A lone aspartate stands out on the face of the target considered here, an immunoglobulin-like domain-containing protein from the Pseudomonas chlororaphis group. It is the only acidic residue in a site made mostly of serines, threonines and a few hydrophobic side chains, and a single lysine is its only basic counterpart. The binder is an antibody Fv, a VH paired with a VL. All structures here are modelled, and the binding effects, however reasonable they look, are predictions and not measurements.

Target sequence: TVSLTATPSVAEGGTVVYTASVTAPVTGSPVVVTLSNGQTITIPVGESSGSVNFTAPNDALAGGSSLSTTITKADGGNYEKLEVSDKPAETSVTDTPDTTTLSLSA

Starting design: VH: EVQLQQSGPELVKPGASVKISCKASGYTLEYYQLNWVKQSHGKSLEWIGDIFPNTDVTSYNQKFKARATLTVDKSSSTAYMELRSLTSEDSAVYYCVKAAIENNYYVGMDVWGTGTTVTVSS VL: DIVMTQSPASLAVSLGQRATISCRASKSVNLAGLDFLHWYQQKPGQPPKLLIYLASKLESGVPVRFSGSGSGTDFTLNIHPVEEEDVATYYCQHNKRSTATFGSGTKLEIK

The predicted pose of the binder on its target:
């Protein structure tokens, strides 16, 4: 079974790291995991996990929102049948207030 | 306005291939999943597959997997569907369709292309 | 993998009355707390048009007389009151994971 986790919280424009994991190291060919956002994660032969970075390019997100990402499919490896978890990877997106501290010395 | 303009009608012989183009305008093709859908006369809609233009990752309906190829040329904002080994059962209207996004999920097919009629005559 | 069963195949409804269209999935279309079930209207000679997404959310520009309900495997599209312009074929569709499947359609007519 392939599972997915994500950075739990980021500011707007921040980097989310998605990590795909399998229960035993990959054999045969690499596992390519496709995410609901169109990105892929490769788990190399001999490894149990892989990662990809996501920067949300957003022109319309309301502040104080969350991201939910799932696995749509996984291919590869020396598996008879490669199953994927239904559990979404969740990331809280926080508004970054525009705070500018003015300091004067006279 | 968002539009998907498809290539014109095709008349082909059994065993041939067809490649249908779908030119996107009014939005950035790279940002949205693109679907291809078949509709035969008097029949329901069949999903052929989809492509994520940003990564070229494809998924196919098992019925079409061996015969269909979806591609994107990002520089021209044009998607393509090639369907090979045509039979009379492939005579249909074919649509490219943009997916809508909500909360980072593709949800529904919100903009449909103009449609391309393929007629396979024996 | 998920079979969509749509009923009835055709429906005749008087103007101003309620049309009810059913869609049943062979497996749950719920993922991440969302029901990936959508409804489309297709008038003759036109491509389909999205009406409802995620079971119950109304697409922009769609009249409020259209509504969707249900969860998991059983879903309903309601049209009330039915107007002349609603003569069309209606399709449900899921896109859970990397596959999508349409229902067989329901043709709505005015009687």

Residues are numbered sequentially along each chain, not by an antibody scheme. The aspartate is target Asp86, and the lysine is target Lys73. In the starting design, VL Arg97 in CDR-L3 forms a salt bridge with Asp86, and its side chain also hydrogen-bonds to the backbone of target Ile71. Next to it, VL Ser98 lies against target Thr72 and Lys73. From CDR-L1, VL Leu31 packs on target Thr70 and Asp86, and VL Ala32 on target Pro88.

VH covers the rest. CDR-H2 runs along target Asn37, Gly38 and Thr40 and reaches Lys73 through hydrogen bonds from Thr58 and Ser59. In CDR-H3, Asn104 hydrogen-bonds to target Thr69, Tyr105 sits among target Ser36, Ser68 and Thr70, and Tyr106 rests on target Asn37.

Each variant below carries one change and is compared with the incumbent, the best design up to that point.

## Variant 1: VL serine 98 to aspartate

This change falls in CDR-L3, beside target Lys73. The variant ranks higher than the starting design and becomes the incumbent. Serine hydrogen-bonds to the backbone of target Thr72 and packs on Thr72 and Lys73; aspartate gives up Thr72 and keeps only the packing on Lys73. Two VH contacts also disappear: Val57 on target Thr40, and a hydrogen bond from Tyr105 to the backbone of target Ser68. The gain therefore comes despite fewer contacts. The likely reason is charge, since an acidic side chain suits a lysine better than a neutral one does.

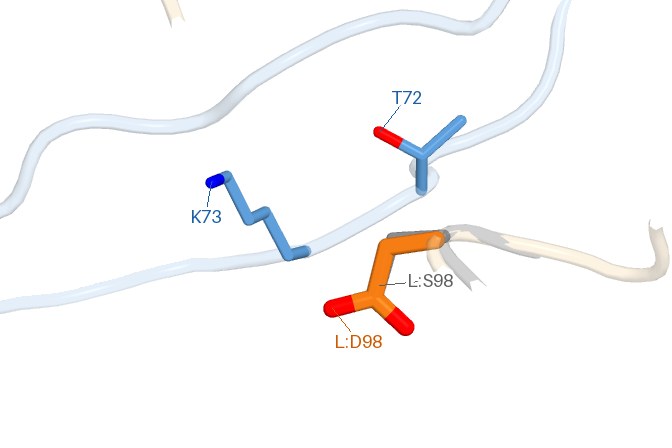
VL serine 98 (gray) changed to aspartate (orange), with target Thr72 and Lys73 in blue. The close-ups each come from a single predicted structure, whose polar contacts are dashed; only those that persist from model to model count as bonds in the text.

## Variant 2: VH asparagine 104 to phenylalanine

Position 104 lies in the middle of CDR-H3. The change is predicted to be tolerated: the variant ranks level with the incumbent, which stays in place. Asparagine's hydrogen bond to target Thr69 is lost, and phenylalanine packs on target Pro57 and Leu67 instead. One polar contact seems to be exchanged for hydrophobic ones of similar worth, which would fit a site where greasy residues lie close to hydroxyl groups.

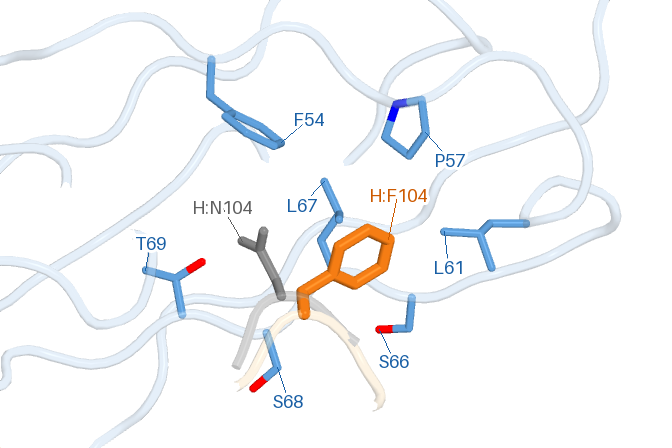
VH asparagine 104 changed to phenylalanine, with target Phe54, Pro57, Leu61, Ser66, Leu67, Ser68 and Thr69.

## Variant 3: VH tyrosine 105 to leucine

The next residue along CDR-H3 loses its aromatic ring. The variant scores below the incumbent and is dropped. Tyrosine packs on target Ser36, Ser68 and Thr70 and hydrogen-bonds to Ser68, whereas leucine touches only Ser68. Leucine is smaller and cannot hydrogen-bond through its side chain, so it probably has too little to offer this cluster of small polar residues.

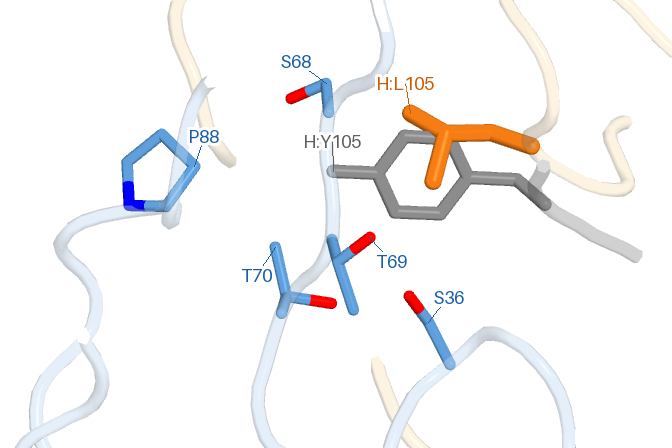
VH tyrosine 105 changed to leucine, with target Ser36, Ser68, Thr69, Thr70 and Pro88.

## Variant 4: VL aspartate 98 to asparagine

This change removes the charge at VL position 98 and leaves the side chain nearly the same size. Predicted binding is far weaker, and the aspartate is kept. Aspartate packs on target Lys73; for asparagine, the model finds no dependable placement. Because the two side chains differ so little in size, the result supports the idea that negative charge is what matters beside this lysine.

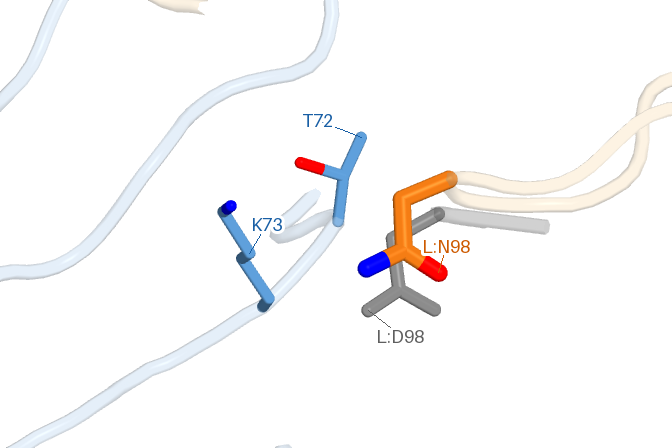
VL aspartate 98 changed to asparagine, with target Thr72 and Lys73.

## Variant 5: VH asparagine 104 to isoleucine

Here CDR-H3 position 104 receives a branched aliphatic side chain. The change is predicted to be severely damaging, and the incumbent stands. The hydrogen bond to target Thr69 goes, and the isoleucine has no reliable position in the model. Phenylalanine at the same position also loses that bond yet holds its rank, so the missing bond cannot be the whole explanation. Isoleucine may simply lack the flat aromatic surface that lets phenylalanine find other partners.

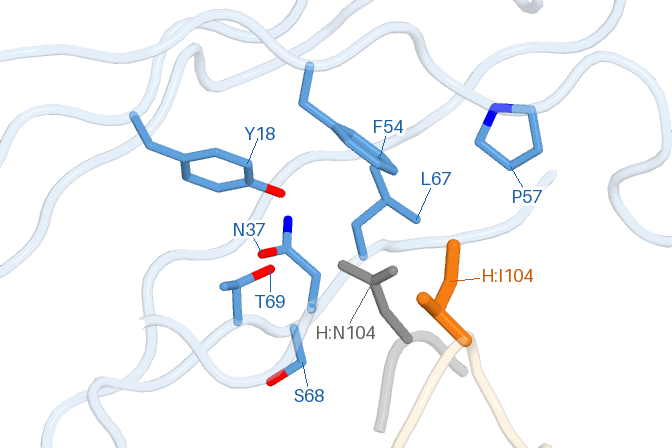
VH asparagine 104 changed to isoleucine, with target Tyr18, Asn37, Phe54, Pro57, Leu67, Ser68 and Thr69.

## Variant 6: VL leucine 31 to isoleucine

In CDR-L1, one aliphatic side chain replaces another of equal size but different branching. The variant ranks lower than the incumbent, which remains unchanged. Leucine packs on both target Thr70 and Asp86, while isoleucine keeps only Asp86. Across the interface, VH Ser59 also loses its hydrogen bond to target Lys73. Shape is the probable cause, as the two residues match in size and greasiness.

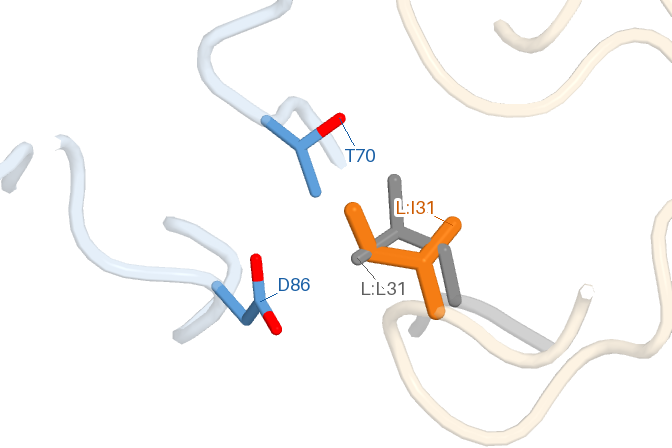
VL leucine 31 changed to isoleucine, with target Thr70 and Asp86.

## Variant 7: VL arginine 97 to serine

This change takes away the CDR-L3 arginine that faces target Asp86. The modelled interaction becomes much weaker, and arginine is retained. Its salt bridge with Asp86 and its side-chain hydrogen bond to the backbone of target Ile71 both vanish, and the serine is not placed with any confidence. Serine is short and uncharged, so it can hardly stand in for a long basic side chain.

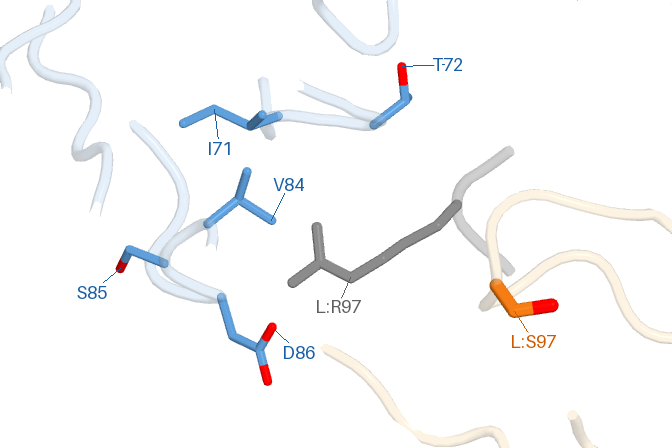
VL arginine 97 changed to serine, the variant laid onto the earlier design's pose, with target Ile71, Thr72, Val84, Ser85 and Asp86.

## Variant 8: VL alanine 32 to phenylalanine

A small CDR-L1 residue is exchanged for a large aromatic one. This variant falls far below the incumbent and goes no further. Alanine packs on target Pro88, but the model cannot settle where phenylalanine should go. Size is the simplest explanation: the space beside the proline appears to suit a small side chain and not a bulky ring.

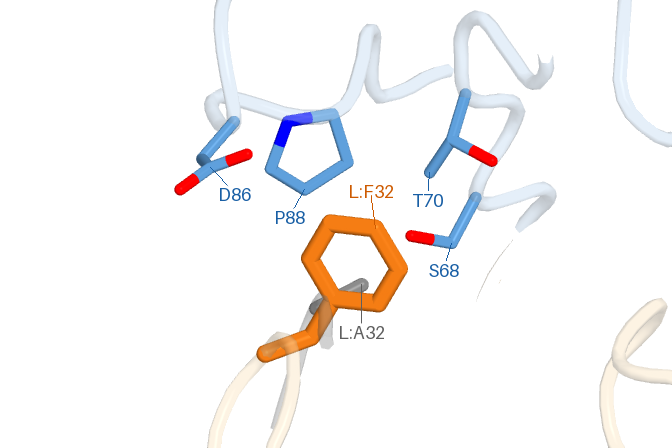
VL alanine 32 changed to phenylalanine, with target Ser68, Thr70, Asp86 and Pro88.

## Variant 9: VL aspartate 98 to tyrosine

Position 98 of CDR-L3 now takes a large, neutral aromatic residue. The change is predicted to be highly damaging, so aspartate stays. Its packing on target Lys73 is lost, and tyrosine has no trustworthy placement. The loss of charge is again a sufficient explanation, though the added bulk may contribute, and this variant cannot separate the two.

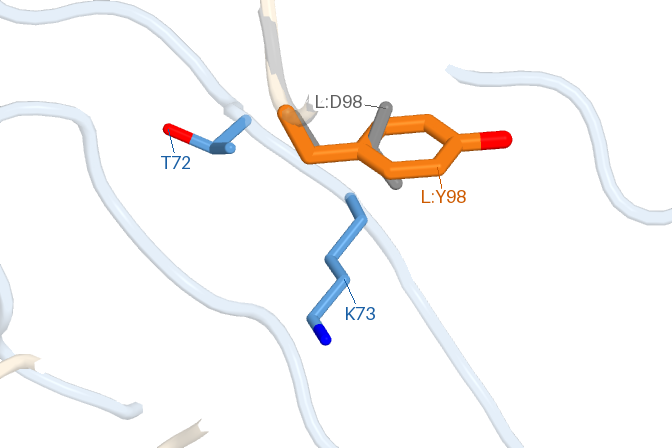
VL aspartate 98 changed to tyrosine, with target Thr72 and Lys73.

## Variant 10: VL arginine 97 to tyrosine

This variant tests a polar aromatic side chain opposite target Asp86. It ranks far lower than the incumbent, which is left as it is. The salt bridge to Asp86 and the hydrogen bond to the backbone of target Ile71 are gone, with no clear position for the tyrosine that replaces them. Tyrosine is large and can hydrogen-bond, but it carries no positive charge, and that is probably what the aspartate calls for.

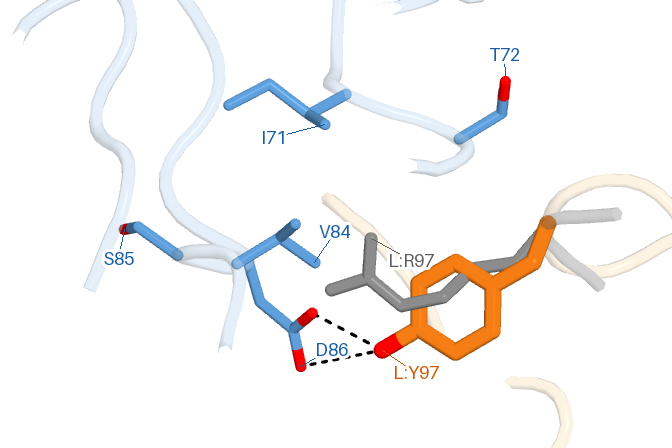
VL arginine 97 changed to tyrosine, with target Ile71, Thr72, Val84, Ser85 and Asp86.

## Variant 11: VH valine 57 to threonine

In CDR-H2, a hydroxyl group replaces one of valine's methyls. The variant scores below the incumbent, and valine remains. The contacts do not explain this. Valine has only marginal contact with target Thr34, Thr40 and Lys73, whereas threonine packs on Thr34 and Thr40, which looks like an improvement. Perhaps the added polar group costs more than the closer packing returns.

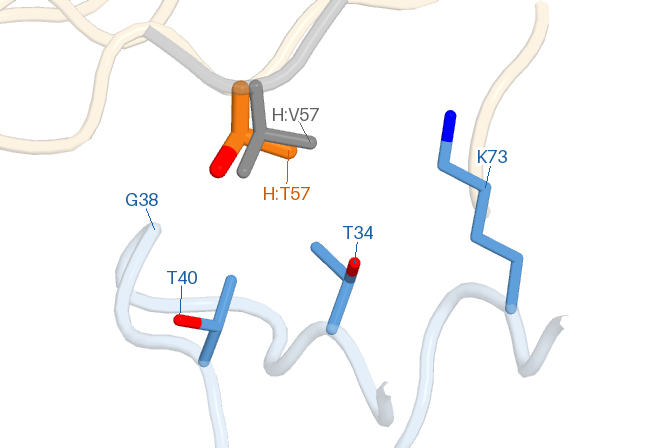
VH valine 57 changed to threonine, with target Thr34, Gly38, Thr40 and Lys73.

## Variant 12: VL aspartate 35 to asparagine

This change neutralizes an acidic residue in CDR-L1. It is predicted to be advantageous, and the variant becomes the incumbent. Neither side chain has a lasting contact with the target. New contacts do appear in VH, where Thr55 packs on target Gln39 and Thr40, and Asn103 on target Leu67, but nothing shows how a change in VL would bring them about. The improvement is best taken as an unexplained prediction.

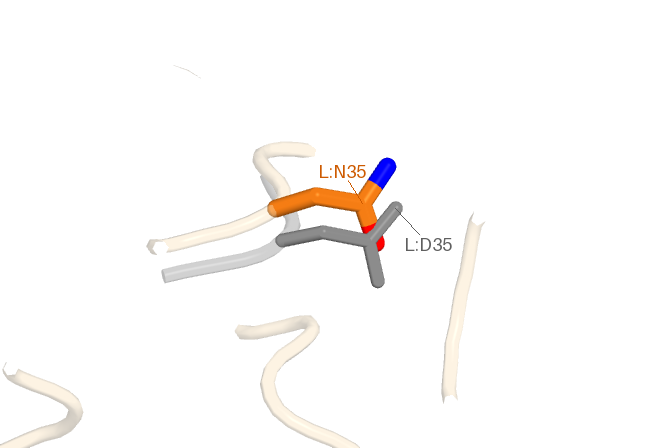
VL aspartate 35 changed to asparagine; no target residue lies close enough to be drawn.

## Variant 13: VH tyrosine 106 to phenylalanine

Here a CDR-H3 tyrosine loses its hydroxyl and keeps its ring. The variant ranks above the incumbent and takes its place. Tyrosine packs on target Asn37; phenylalanine packs on Asn37 and also on Gly38. The tyrosine hydroxyl makes no modelled hydrogen bond to the target, so removing it probably costs little and leaves a less polar ring to cover this surface.

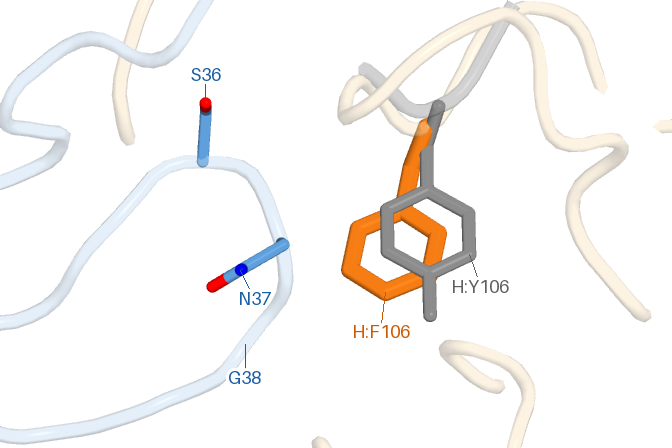
VH tyrosine 106 changed to phenylalanine, with target Ser36, Asn37 and Gly38.

## Variant 14: VL arginine 97 to tryptophan

The largest aromatic side chain now occupies the CDR-L3 position facing target Asp86. Predicted binding is much weaker, and the incumbent holds. Unlike serine and tyrosine here, tryptophan is placed clearly, packing on target Ile71, Thr72, Val84 and Asp86. Even so, the salt bridge and the hydrogen bond to the backbone of Ile71 are lost. Broad packing apparently does not make up for the missing positive charge.

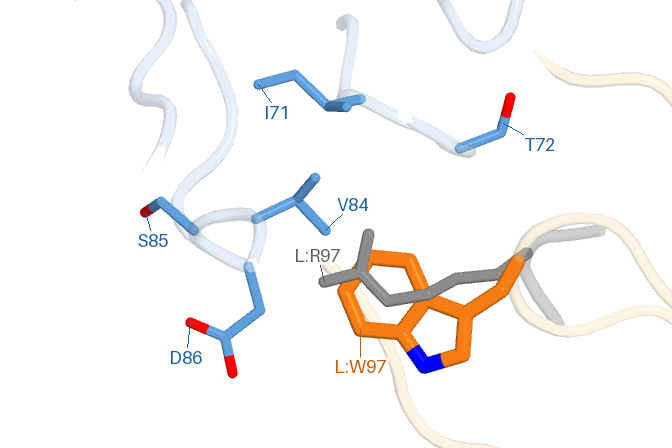
VL arginine 97 changed to tryptophan, with target Ile71, Thr72, Val84, Ser85 and Asp86.

## Variant 15: VH tyrosine 105 to histidine

This change keeps an aromatic ring in CDR-H3 but makes it smaller. It is predicted to be neutral, so the incumbent is not replaced. Tyrosine packs on target Ser36, Ser68, Thr69 and Thr70 and hydrogen-bonds to Ser68. Histidine packs on Ser36 and Thr69 and hydrogen-bonds to Ser36, Thr70 and the backbone of Ser68. Nearby, VH Asn103 loses its hydrogen bond to the backbone of target Ser66 and its packing on Leu67. Histidine is also aromatic and polar, which may be why it holds level where leucine does not.

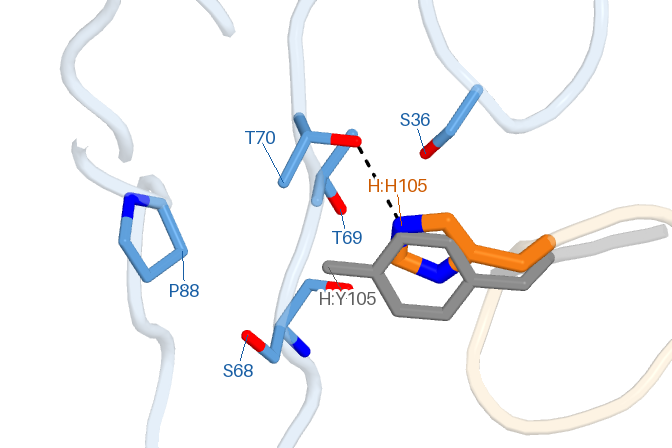
VH tyrosine 105 changed to histidine, with target Ser36, Ser68, Thr69, Thr70 and Pro88.

## Variant 16: VH asparagine 54 to glutamate

A longer, charged side chain enters CDR-H2. The modelled interaction is essentially unchanged, and asparagine stays. Asparagine only grazes target Gln39, while glutamate hydrogen-bonds to it. The new bond brings no predicted benefit, possibly because a charged group gives up favorable contact with water to make it.

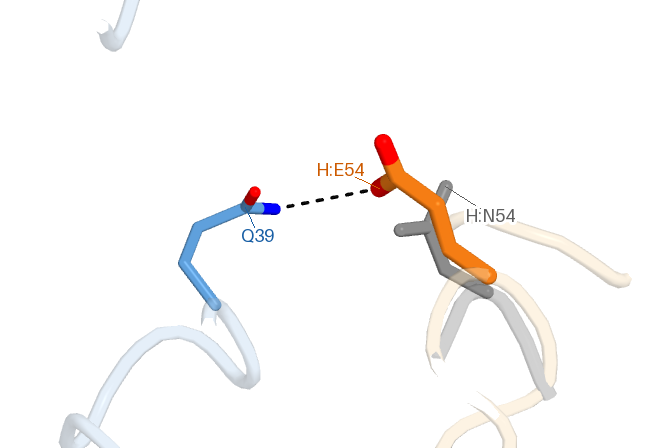
VH asparagine 54 changed to glutamate, with target Gln39.

## Variant 17: VH alanine 100 to leucine

This change enlarges a side chain near the start of CDR-H3, ahead of the residues that meet the target. The variant ranks far below the incumbent and is set aside. Neither alanine nor leucine has a stable contact with the target, but the rest of the loop changes. Asn103 loses its hydrogen bond to the backbone of target Ser66, and Phe106 trades Gly38 for Ser36, while Asn104 gains packing on Leu67. The extra bulk may disturb the loop's shape.

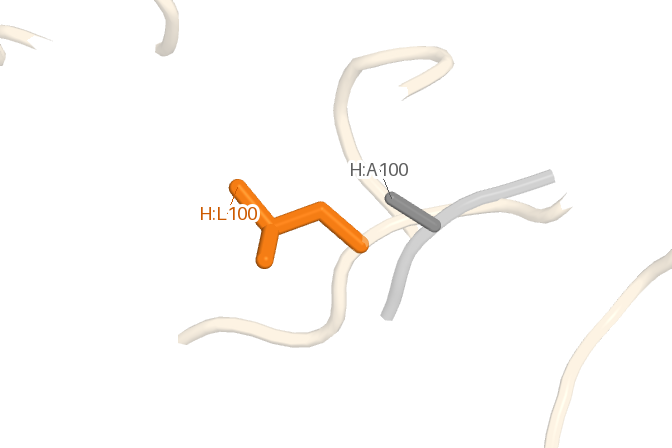
VH alanine 100 changed to leucine; no target residue lies close enough to be drawn.

## Variant 18: VL glutamate 59 to histidine

The last change lies in CDR-L2. It is predicted to make no real difference, and the incumbent is kept. Neither glutamate nor histidine has a steady contact with the target, which fits a position that contributes little to the interface.

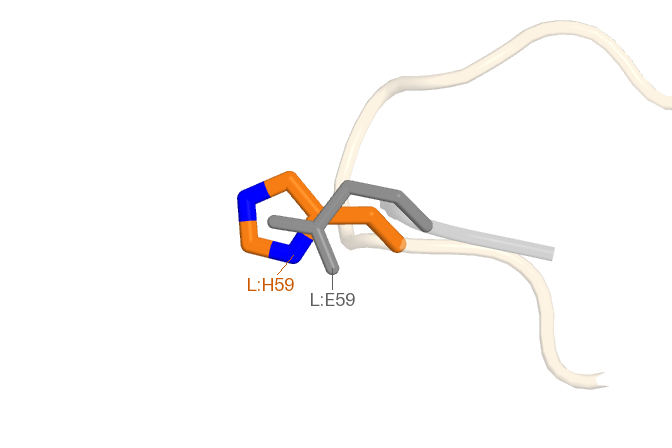
VL glutamate 59 changed to histidine; no target residue lies close enough to be drawn.

The best design overall is therefore the one reached at variant 13. It carries three changes from the start: VL serine 98 to aspartate, VL aspartate 35 to asparagine and VH tyrosine 106 to phenylalanine. It ranks far above the starting design, and its interface is modelled with confidence.

Final design: VH: EVQLQQSGPELVKPGASVKISCKASGYTLEYYQLNWVKQSHGKSLEWIGDIFPNTDVTSYNQKFKARATLTVDKSSSTAYMELRSLTSEDSAVYYCVKAAIENNYFVGMDVWGTGTTVTVSS VL: DIVMTQSPASLAVSLGQRATISCRASKSVNLAGLNFLHWYQQKPGQPPKLLIYLASKLESGVPVRFSGSGSGTDFTLNIHPVEEEDVATYYCQHNKRDTATFGSGTKLEIK

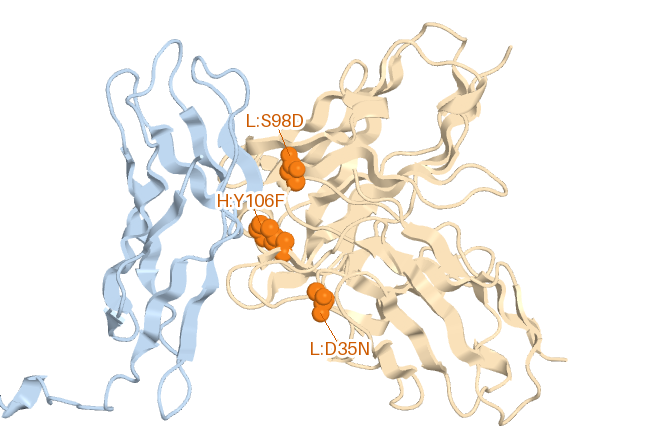
The whole final complex, with the target in pale blue, the binder in pale orange and the side chains that differ from the start as orange spheres.

## What this target wants from a binder

The predictions favor matching the site's two charges. Opposite target Asp86, VL position 97 needs arginine: serine, tyrosine and tryptophan all fall far behind, even when tryptophan packs widely. Beside target Lys73, VL position 98 favors aspartate over serine, asparagine and tyrosine. Lysine at 97 and glutamate at 98 remain untested.

Over the serines and threonines around target Ser68, VH position 105 favors an aromatic side chain that can also hydrogen-bond. Tyrosine and histidine come out level, and leucine is worse. At VH position 106, a plain phenylalanine ring over target Asn37 and Gly38 is preferred to tyrosine. VH position 104 accepts asparagine or phenylalanine but not isoleucine, so it should not be treated as open to any hydrophobic residue.

In CDR-L1, the predictions favor leucine at VL position 31 and a small residue at 32, where phenylalanine fares badly beside target Pro88. VH position 57 prefers valine to threonine, for reasons the contacts leave open. The benefit of asparagine at VL position 35 is equally unexplained and should not be made into a general rule.

What to avoid, on these predictions, is neutralizing either charged partner, forcing bulk into VL position 32, or enlarging VH position 100 behind the contact loop. Added contacts are also a poor guide on their own: tryptophan at VL 97, threonine at VH 57 and glutamate at VH 54 all gain some, and none improves the predicted ranking.